# Exploring a nanobody interface with MJ1408

MJ1408 is an uncharacterized protein from the archaeon Methanocaldococcus jannaschii. The site considered here consists of a loop near its N-terminus, the helix that follows, and parts of two other helices. It is rich in lysine and arginine, with a few acidic and hydrophobic residues among them.

Target sequence: MSREANPFKKMPTILMPDELMAKALRRGEKVANEMRQKELPWLLKARFVEEHKVRTIASVVADNLQKVIDKTPPVRKLPKFYQEMVEVLVGIDDFKKSMGAFKWASELVRKLGNEYARKIRKARTPQQAGKLRKEFVGRVKSILEQIHPEMAFVAVAREKLKDLPTFKDLPTVVIAGYPNVGKSTLLKKLTGADVEINSYPFTTKGINVGYIGEIQMVDTPGLLDRPLYERNDIELQAILALNYLANLILFIIDASEFCGYTIEEQINLLKEIKDLFKAPIVVAINKIDLVDEERVKEIEEKLKEVGIEEILKISADKDIGLDELKERLKKIAIKEFLKDKDAENKELEC

Starting nanobody: QVQLVESGGGLVQAGGSLRLSCAASGFTFSRYEMAWFRRAPGKEREFVAAISWEGGDTFYTDSVKGRFTISRDHAKNTVSLQMNSLRPEDTAVYYCAAEIGWTPDEYLPTSYYDYWGQGTRVTVSA

Folding the sequences together gives this model.
Amino acid sequence: MSREANPFKKMPTILMPDELMAKALRRGEKVANEMRQKELPWLLKARFVEEHKVRTIASVVADNLQKVIDKTPPVRKLPKFYQEMVEVLVGIDDFKKSMGAFKWASELVRKLGNEYARKIRKARTPQQAGKLRKEFVGRVKSILEQIHPEMAFVAVAREKLKDLPTFKDLPTVVIAGYPNVGKSTLLKKLTGADVEINSYPFTTKGINVGYIGEIQMVDTPGLLDRPLYERNDIELQAILALNYLANLILFIIDASEFCGYTIEEQINLLKEIKDLFKAPIVVAINKIDLVDEERVKEIEEKLKEVGIEEILKISADKDIGLDELKERLKKIAIKEFLKDKDAENKELEC
Amino acid sequence: QVQLVESGGGLVQAGGSLRLSCAASGFTFSRYEMAWFRRAPGKEREFVAAISWEGGDTFYTDSVKGRFTISRDHAKNTVSLQMNSLRPEDTAVYYCAAEIGWTPDEYLPTSYYDYWGQGTRVTVSA
């Protein structure tokens, strides 16, 4: 089963006014040269050449702008994750306004092309036909400059959006916890395959995606591995878009504190995630092979005090408790995924 | 003035390798999609491979997938085609082509490209 691509990956590059005009003029001159080869009376040839030049230029410009519209998904029809990412990274209203400007310009250029082609067919001299074509070209240049800000905006938006992660519509577990608590080792052990790295805003490490059967596992280095209060509002909003993805959060605690963070620091991060995410949380106490049972019990009691009911005790390195963890994650993630699907269906019925 | 100049063609035995190169000048190289086409004797030009303006995305015709690799070098303004496991049916004149812009996940007909090289001949003997 192939993965679905990010809906923005198919957007073409956005040409700037001078680039698009230059391309259109090259194609217009190519057609003009072909038309000059026809054996026609002098005035009819001039009309024919200039008419086809105008129609070609109009077509190249209008079709280029229309292709951008056609290859850009309507934001409001996207899954909520992608809608939120568009709002955070570029702004939905400005994006829609800019698509409207492309449509307006495409339609206007096509209209003007038809109008000037008709005028050229009635030209009384070759000089009049050439003047009408030059006037048309000037009008097209003006239209493109008028929408230049929107063209530039969409170019920037494309670069921000084309690298958004691709997720399957599957029960999803998002893994959280400080660096070096064992998240990557655990992901590899649970999924058994090489993980796929995907880009995500505000982290250079990307995110890691793996699978346990039909359960999508997402490791979030650089996202849910440090205090969320340290993030600015835009960064936090991008991180919280994961709410539209996560059916379950798996939080990893390093019982040994060899990760470099105290249990209290790790629990404080857990509390921030619990407060900001709607998905239920399972906590795995990792590295239990490095501490005694009394210490694990102490950690477990602290977790219960903060409202965590699903606690597992594991060692990723020693393969302790991983089968039970895997079965628990599947059960909860599938349950929550089906609940979310039922809720979506009831919304559509309203 | 835009120029595309291919090099690296020649005679090679079946199973061998060649590396074609195309030097580009006269435009902002980083804004252009680059492609290789080929024309076997008695046939029309056919698409071989294309590479995105940043070099991150590539497309190949089915008959060359796994054997040919397209790459580009922005510092040298060149695009290359590494051809491995060559077959007699790969015998053709190979053309470098360029056009401004990028359309992801598509290979395009010859009419899409305004700029073409003169071609370099590749002959693969049995």

Every structure and outcome below is a computer prediction of binding, and none was measured. Residues are numbered sequentially along each chain, without an antibody numbering scheme. Each mutant was made from the best design so far, the incumbent, and compared with it.

## Charged residues in CDR1 and CDR3

The first mutant combined Arg31Tyr with Asp114Trp, and predicted binding was far weaker. In the starting nanobody, Arg31 of CDR1 formed a salt bridge with the target's Glu19 and a hydrogen bond to the backbone of its Ile14. Asp114 of CDR3 paired with the target's Arg26 and Arg27. Neutral aromatic side chains cannot make those salt bridges, which may explain the loss. However, the mutant could not be placed reliably on the target, and neither replacement was tested alone.

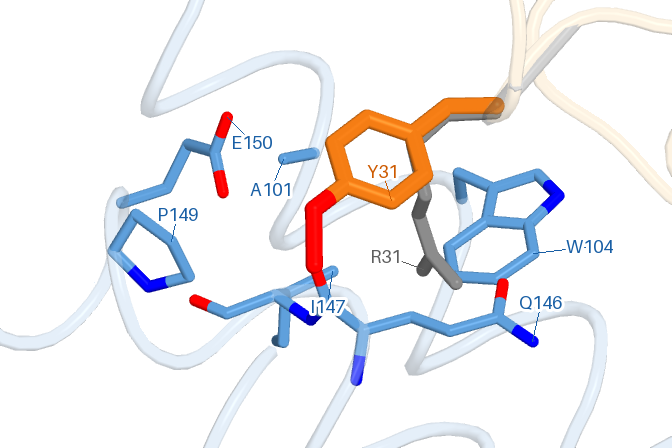
Arg31Tyr is shown with the old binder laid onto the new pose, the old side chain in gray, the new one in orange, and target residues including Trp104, Gln146 and Glu150 in blue. Each close-up shows one of several predicted models, with close polar atoms joined by dashes; the description keeps to bonds found in a majority of the models.

Pairing Asp105Gln with Asp114Trp left predicted binding about unchanged. Position 105 gave up its salt bridge to the target's Lys10, while Trp114 lay against the target's Arg26, Arg27 and Lys30. An indole ring can sit favorably against basic side chains, perhaps compensating for the lost charge pairs. Since Trp114 was tolerated here, Arg31Tyr became the likelier cause of the previous loss. The starting design remained the incumbent.

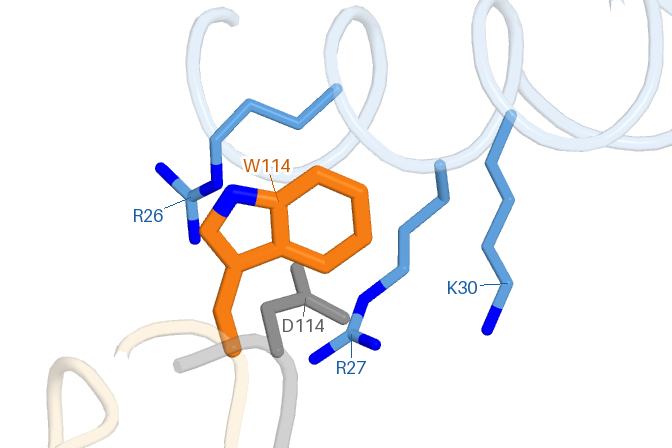
Asp114Trp is shown with the target's Arg26, Arg27 and Lys30.

## CDR3 along the target's N-terminal loop

Ile100Met together with Pro109His gave a predicted gain, and this mutant became the incumbent. Met100 rested on the target's Leu15 and Glu19, as isoleucine had, and position 109 made no consistent contact before or after. Elsewhere, the binder's Trp53 gained a hydrogen bond to the target's Thr13, and its Trp102 and Pro104 settled against the target's Lys10 and Lys71, respectively. The binder's Asp105 lost its salt bridge. A small rearrangement of CDR3 may have been responsible, but the credit cannot be assigned to either replacement.

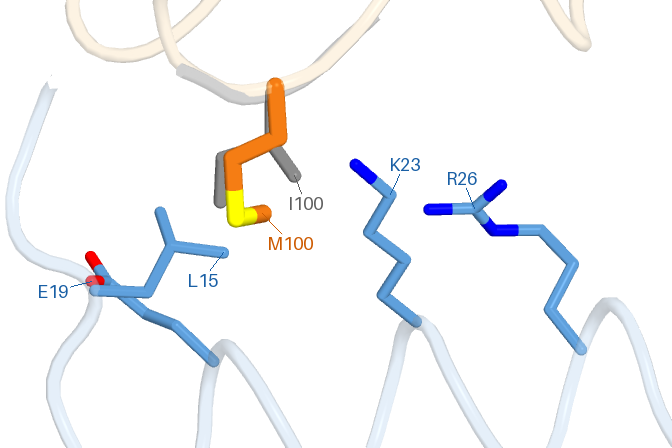
Ile100Met is shown with the target's Leu15, Glu19, Lys23 and Arg26.

The combination of Glu54Gln, Trp102Thr and Pro104Val was predicted to be very harmful, and it was discarded. In the incumbent, Glu54 of CDR2 formed salt bridges with the target's Arg158 and Lys162, although it also sat near the like-charged Glu159. Trp102 covered the target's Lys10 and Pro12 while its backbone hydrogen-bonded to Thr13, and Pro104 nestled against the target's Lys10, Pro12 and Lys71.

The mutant had no trustworthy pose for comparison. Plausibly, the broad tryptophan ring and the rigid proline had held CDR3 against the target's loop, though removing the charge at position 54 could also have mattered.

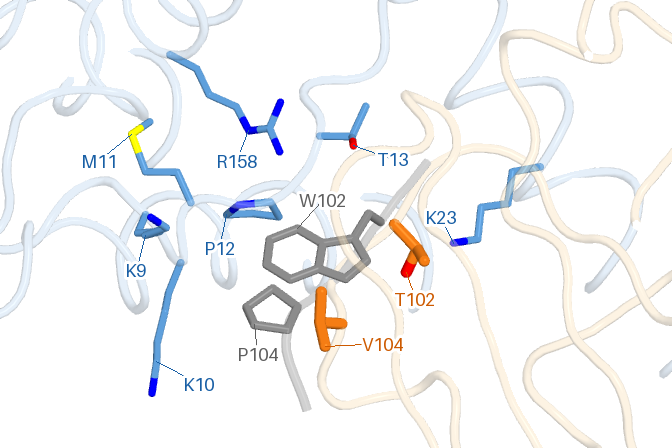
Trp102Thr and Pro104Val are shown with the target's Lys9 through Thr13, Lys23 and Arg158.

## The patch around the target's Leu15 and its neighbors

On its own, Met100Leu was predicted to be harmless. Leucine met the same target residues, Leu15 and Glu19, although the binder's Trp102 lost its contact with the target's Lys10. This suggests that the patch accepted nonpolar side chains of similar size without much regard for shape. The incumbent kept its methionine.

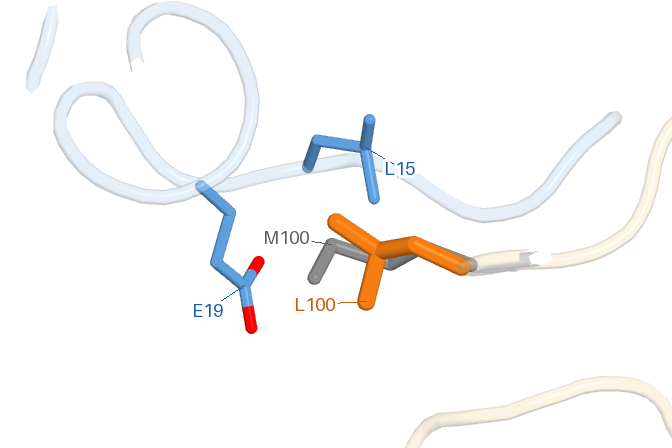
Met100Leu is shown beside the target's Leu15 and Glu19.

With Gly55Ser, Met100Val and Ser111Tyr, predicted affinity was slightly higher, and all three were carried forward. The shorter Val100 stayed on the target's Leu15 but no longer reached Glu19. Ser55 in CDR2 just grazed the target's Lys162, and Tyr111 brushed its Arg27 as lightly as serine had. Meanwhile, the binder's Trp53 let go of the target's Thr13, and its Glu99 lost a salt bridge to the target's Lys23. These contacts do not explain the small gain.

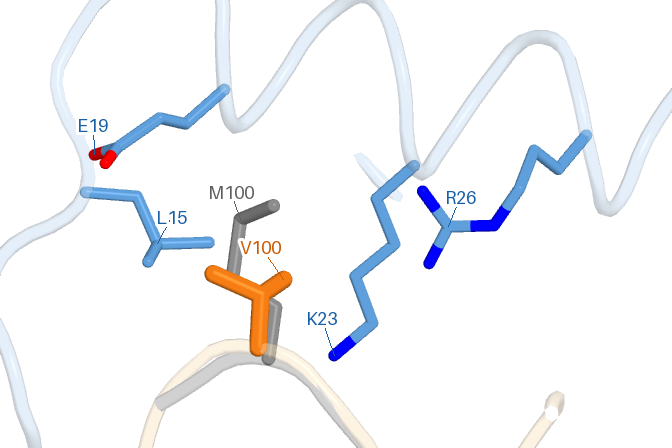
Met100Val is shown with the target's Leu15, Glu19, Lys23 and Arg26.

Phe29Leu and Thr103Asn together made little difference to predicted binding, so the incumbent stood. Neither side chain at position 29 in CDR1 engaged the target consistently. In CDR3, Thr103 had leaned on the target's Lys67, whereas Asn103 leaned on its Pro12, apparently an even trade.

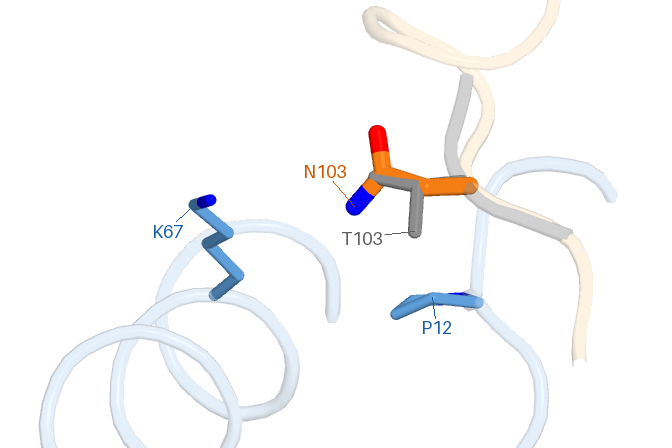
Thr103Asn is shown with the target's Pro12 and Lys67.

A mutant carrying Ser52Asn and Val100Ile had essentially unchanged predicted affinity and was not kept. Position 52 in CDR2 had no lasting contact in either form. Isoleucine, one carbon larger than valine, reached beyond the target's Leu15 to Glu19 and Lys23, but the wider contact brought no evident benefit in this pairing.

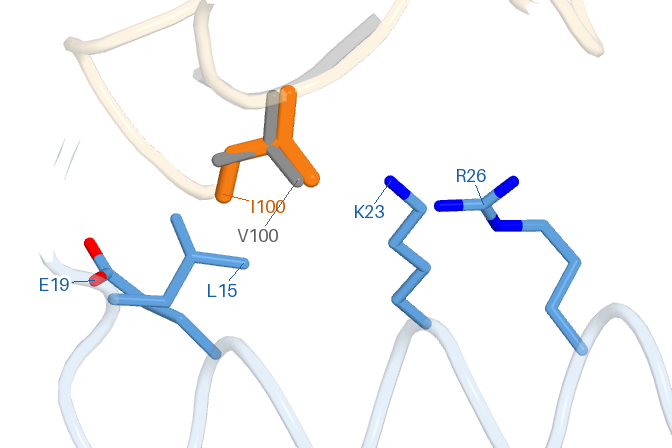
Val100Ile is shown with the target's Leu15, Glu19, Lys23 and Arg26.

Val100Phe, Tyr111Ser and Tyr112Phe produced a predicted loss, leaving the incumbent in place. Phe100 lay against the target's Leu15 and Glu19. Ser111 still skimmed the target's Arg27, and Phe112 kept the backbone hydrogen bond to that residue. Some contacts were even added elsewhere, so no broken interaction accounts for the result. A rigid aromatic ring may fit position 100 less comfortably than an aliphatic chain, but the other replacements could have contributed.

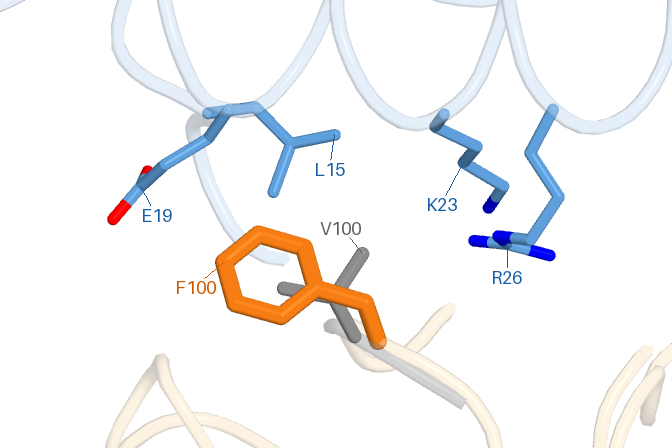
Val100Phe is shown with the target's Leu15, Glu19, Lys23 and Arg26.

## CDR3 between the target's Pro12 and Lys67

Tested alone, Thr103Asn left predicted binding about where it was, and the incumbent did not change. Threonine's contact with the target's Lys67 gave way to glancing contacts with Pro12 and Lys67. The binder's Glu106 lost its salt bridge to that lysine, and its Arg31 exchanged the hydrogen bond to the target's Ile14 for contact with Thr13. In return, the binder's Asp57 paired with the target's Lys162, and the backbone of Val100 hydrogen-bonded to the target's Lys23. The gains and losses seem to have cancelled.

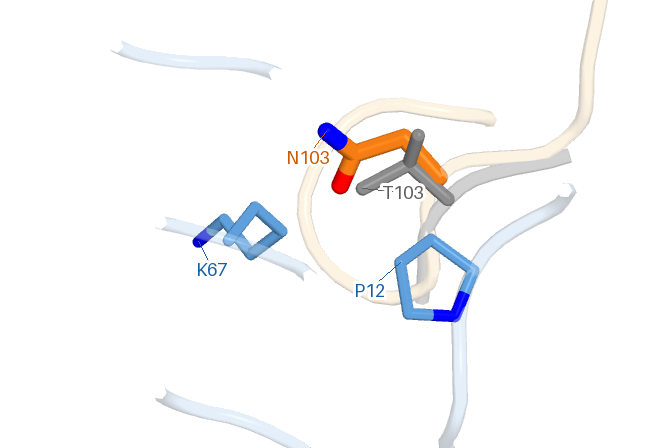
The single replacement Thr103Asn is shown beside the target's Pro12 and Lys67.

When Val100Ile and Thr103Asn were combined, predicted binding was slightly improved, making this the new incumbent. Ile100 rested on the target's Leu15, with its backbone hydrogen-bonded to Lys23. The interface shifted much as it had with Thr103Asn alone, and the binder's Arg31 additionally lay against the target's Leu15. Isoleucine was the only difference from the preceding mutant, so it may have helped cover that leucine. Any benefit was small and apparently depended on context, since Val100Ile had brought no gain alongside Ser52Asn.

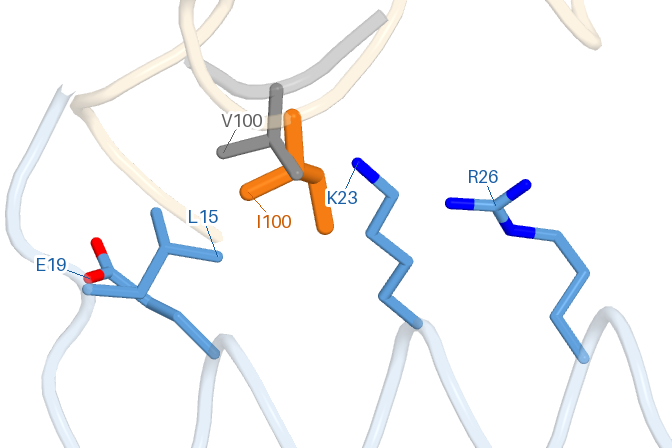
Val100Ile is shown among the target's Leu15, Glu19, Lys23 and Arg26.

## Along the target's helix from Asp18 to Lys30

For Ile100Phe, Tyr112Gln and Tyr115Trp together, predicted affinity was much lower, and none was retained. Phe100 contacted the target's Leu15 and Glu19 but lost the backbone hydrogen bond to Lys23. Gln112 preserved its backbone bond to the target's Arg27. Trp115 still lay on the target's Arg26, but without the hydrogen bond that tyrosine had made. The binder's Phe29 also came away from the target's Asp18 and Ala22, and salt bridges from the binder's Glu54 to the target's Arg158 and Lys162 evidently did not compensate.

Phenylalanine at position 100 had now appeared in two predicted losses. Both mutants also replaced Tyr112, however, and the missing hydroxyl at position 115 was a further suspect here.

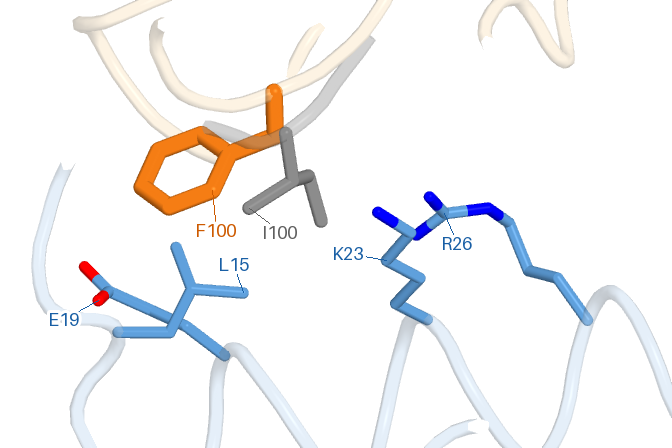
Ile100Phe is shown with the target's Leu15, Glu19, Lys23 and Arg26.

Phe29Leu with Tyr111Ser was predicted to be harmless, though it did not displace the incumbent. In that incumbent, Phe29 lay against the target's Asp18, Glu19 and Ala22, and leucine gave up those contacts. Ser111 lightly touched the target's Arg27, where tyrosine had no steady partner. The binder's Arg31 recovered its hydrogen bond to the backbone of the target's Ile14, which may have offset the lost packing.

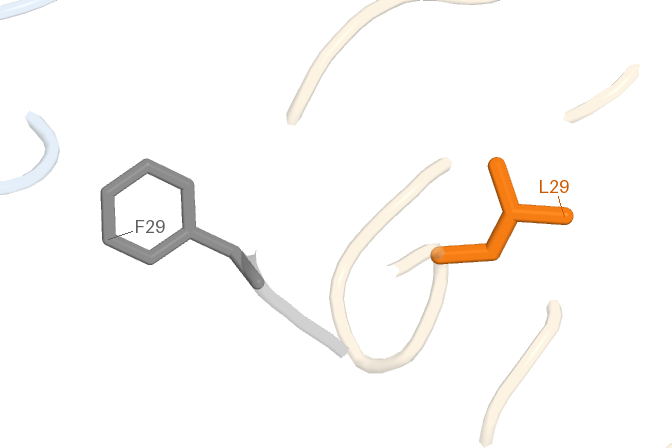
Phe29Leu is shown with the old binder laid onto the new pose and no target residue near enough to draw.

Phe29Lys by itself left predicted binding about unchanged, and the incumbent was kept. Lysine, like leucine, made no stable contact with the target's helix. Again the binder's Arg31 regained its bond to the target's Ile14, and its Ile100 reached the target's Glu19. Since both a nonpolar and a charged replacement were tolerated, the contacts of Phe29 appear to have been dispensable.

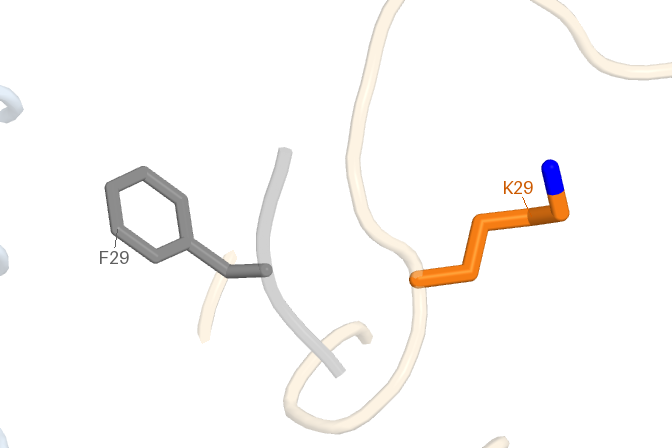
Phe29Lys is shown with the old binder laid onto the new pose, with no target residue close enough to appear.

## What MJ1408 wants from a binder

The best design was the mutant that combined Val100Ile with Thr103Asn. It differed from the start by Gly55Ser, Thr103Asn, Pro109His and Ser111Tyr, with position 100 back at its original isoleucine.

Final nanobody: QVQLVESGGGLVQAGGSLRLSCAASGFTFSRYEMAWFRRAPGKEREFVAAISWESGDTFYTDSVKGRFTISRDHAKNTVSLQMNSLRPEDTAVYYCAAEIGWNPDEYLHTYYYDYWGQGTRVTVSA

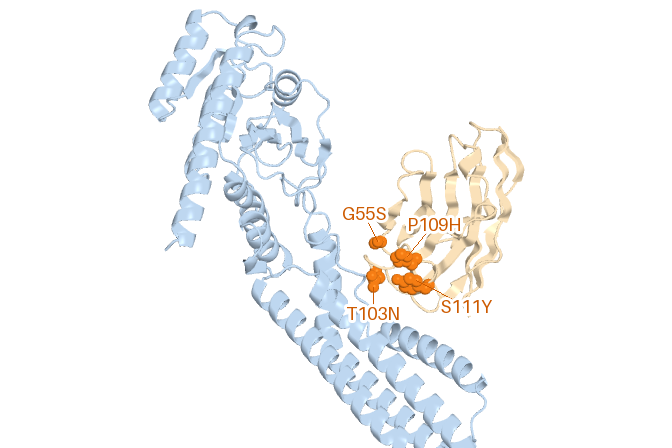
The whole final complex is shown with the target in pale blue, the binder in pale orange, and the side chains that differ from the start as orange spheres.

Its predicted binding was far stronger than that of the starting design, and its interface was modelled with confidence. Yet none of the four new side chains made a firm contact with the target. They may have acted by shaping the binding loops, but the contacts leave that unresolved.

The predictions favor a binder that meets this basic surface with acidic side chains. In the final model, the binder's Glu99 paired with the target's Lys23, Arg26 and Arg27, and its Asp114 with Arg26, Arg27 and Lys30. Its Asp105 paired with the target's Lys67 and Lys71, and its Asp57 with Lys162. Not every acid seemed essential, since Gln105 and Trp114 were tolerated together in the starting design.

Around the target's loop, the predictions favor arginine at binder position 31 to meet the target's Glu19, and an aliphatic residue at position 100 to cover its Leu15. Isoleucine, valine, leucine and methionine were all accommodated there. They also favor keeping the binder's Trp102 and Pro104 against the target's stretch from Lys10 to Thr13, and its Tyr112 and Tyr115 beside Arg27 and Arg26. Binder position 29 was permissive.

The changes to avoid are those that accompanied predicted losses: removing Arg31, replacing Trp102 and Pro104 along with Glu54, and putting phenylalanine at position 100 while altering the CDR3 tyrosines. Each warning comes from mutants with several replacements, so it applies most firmly to the combinations tried.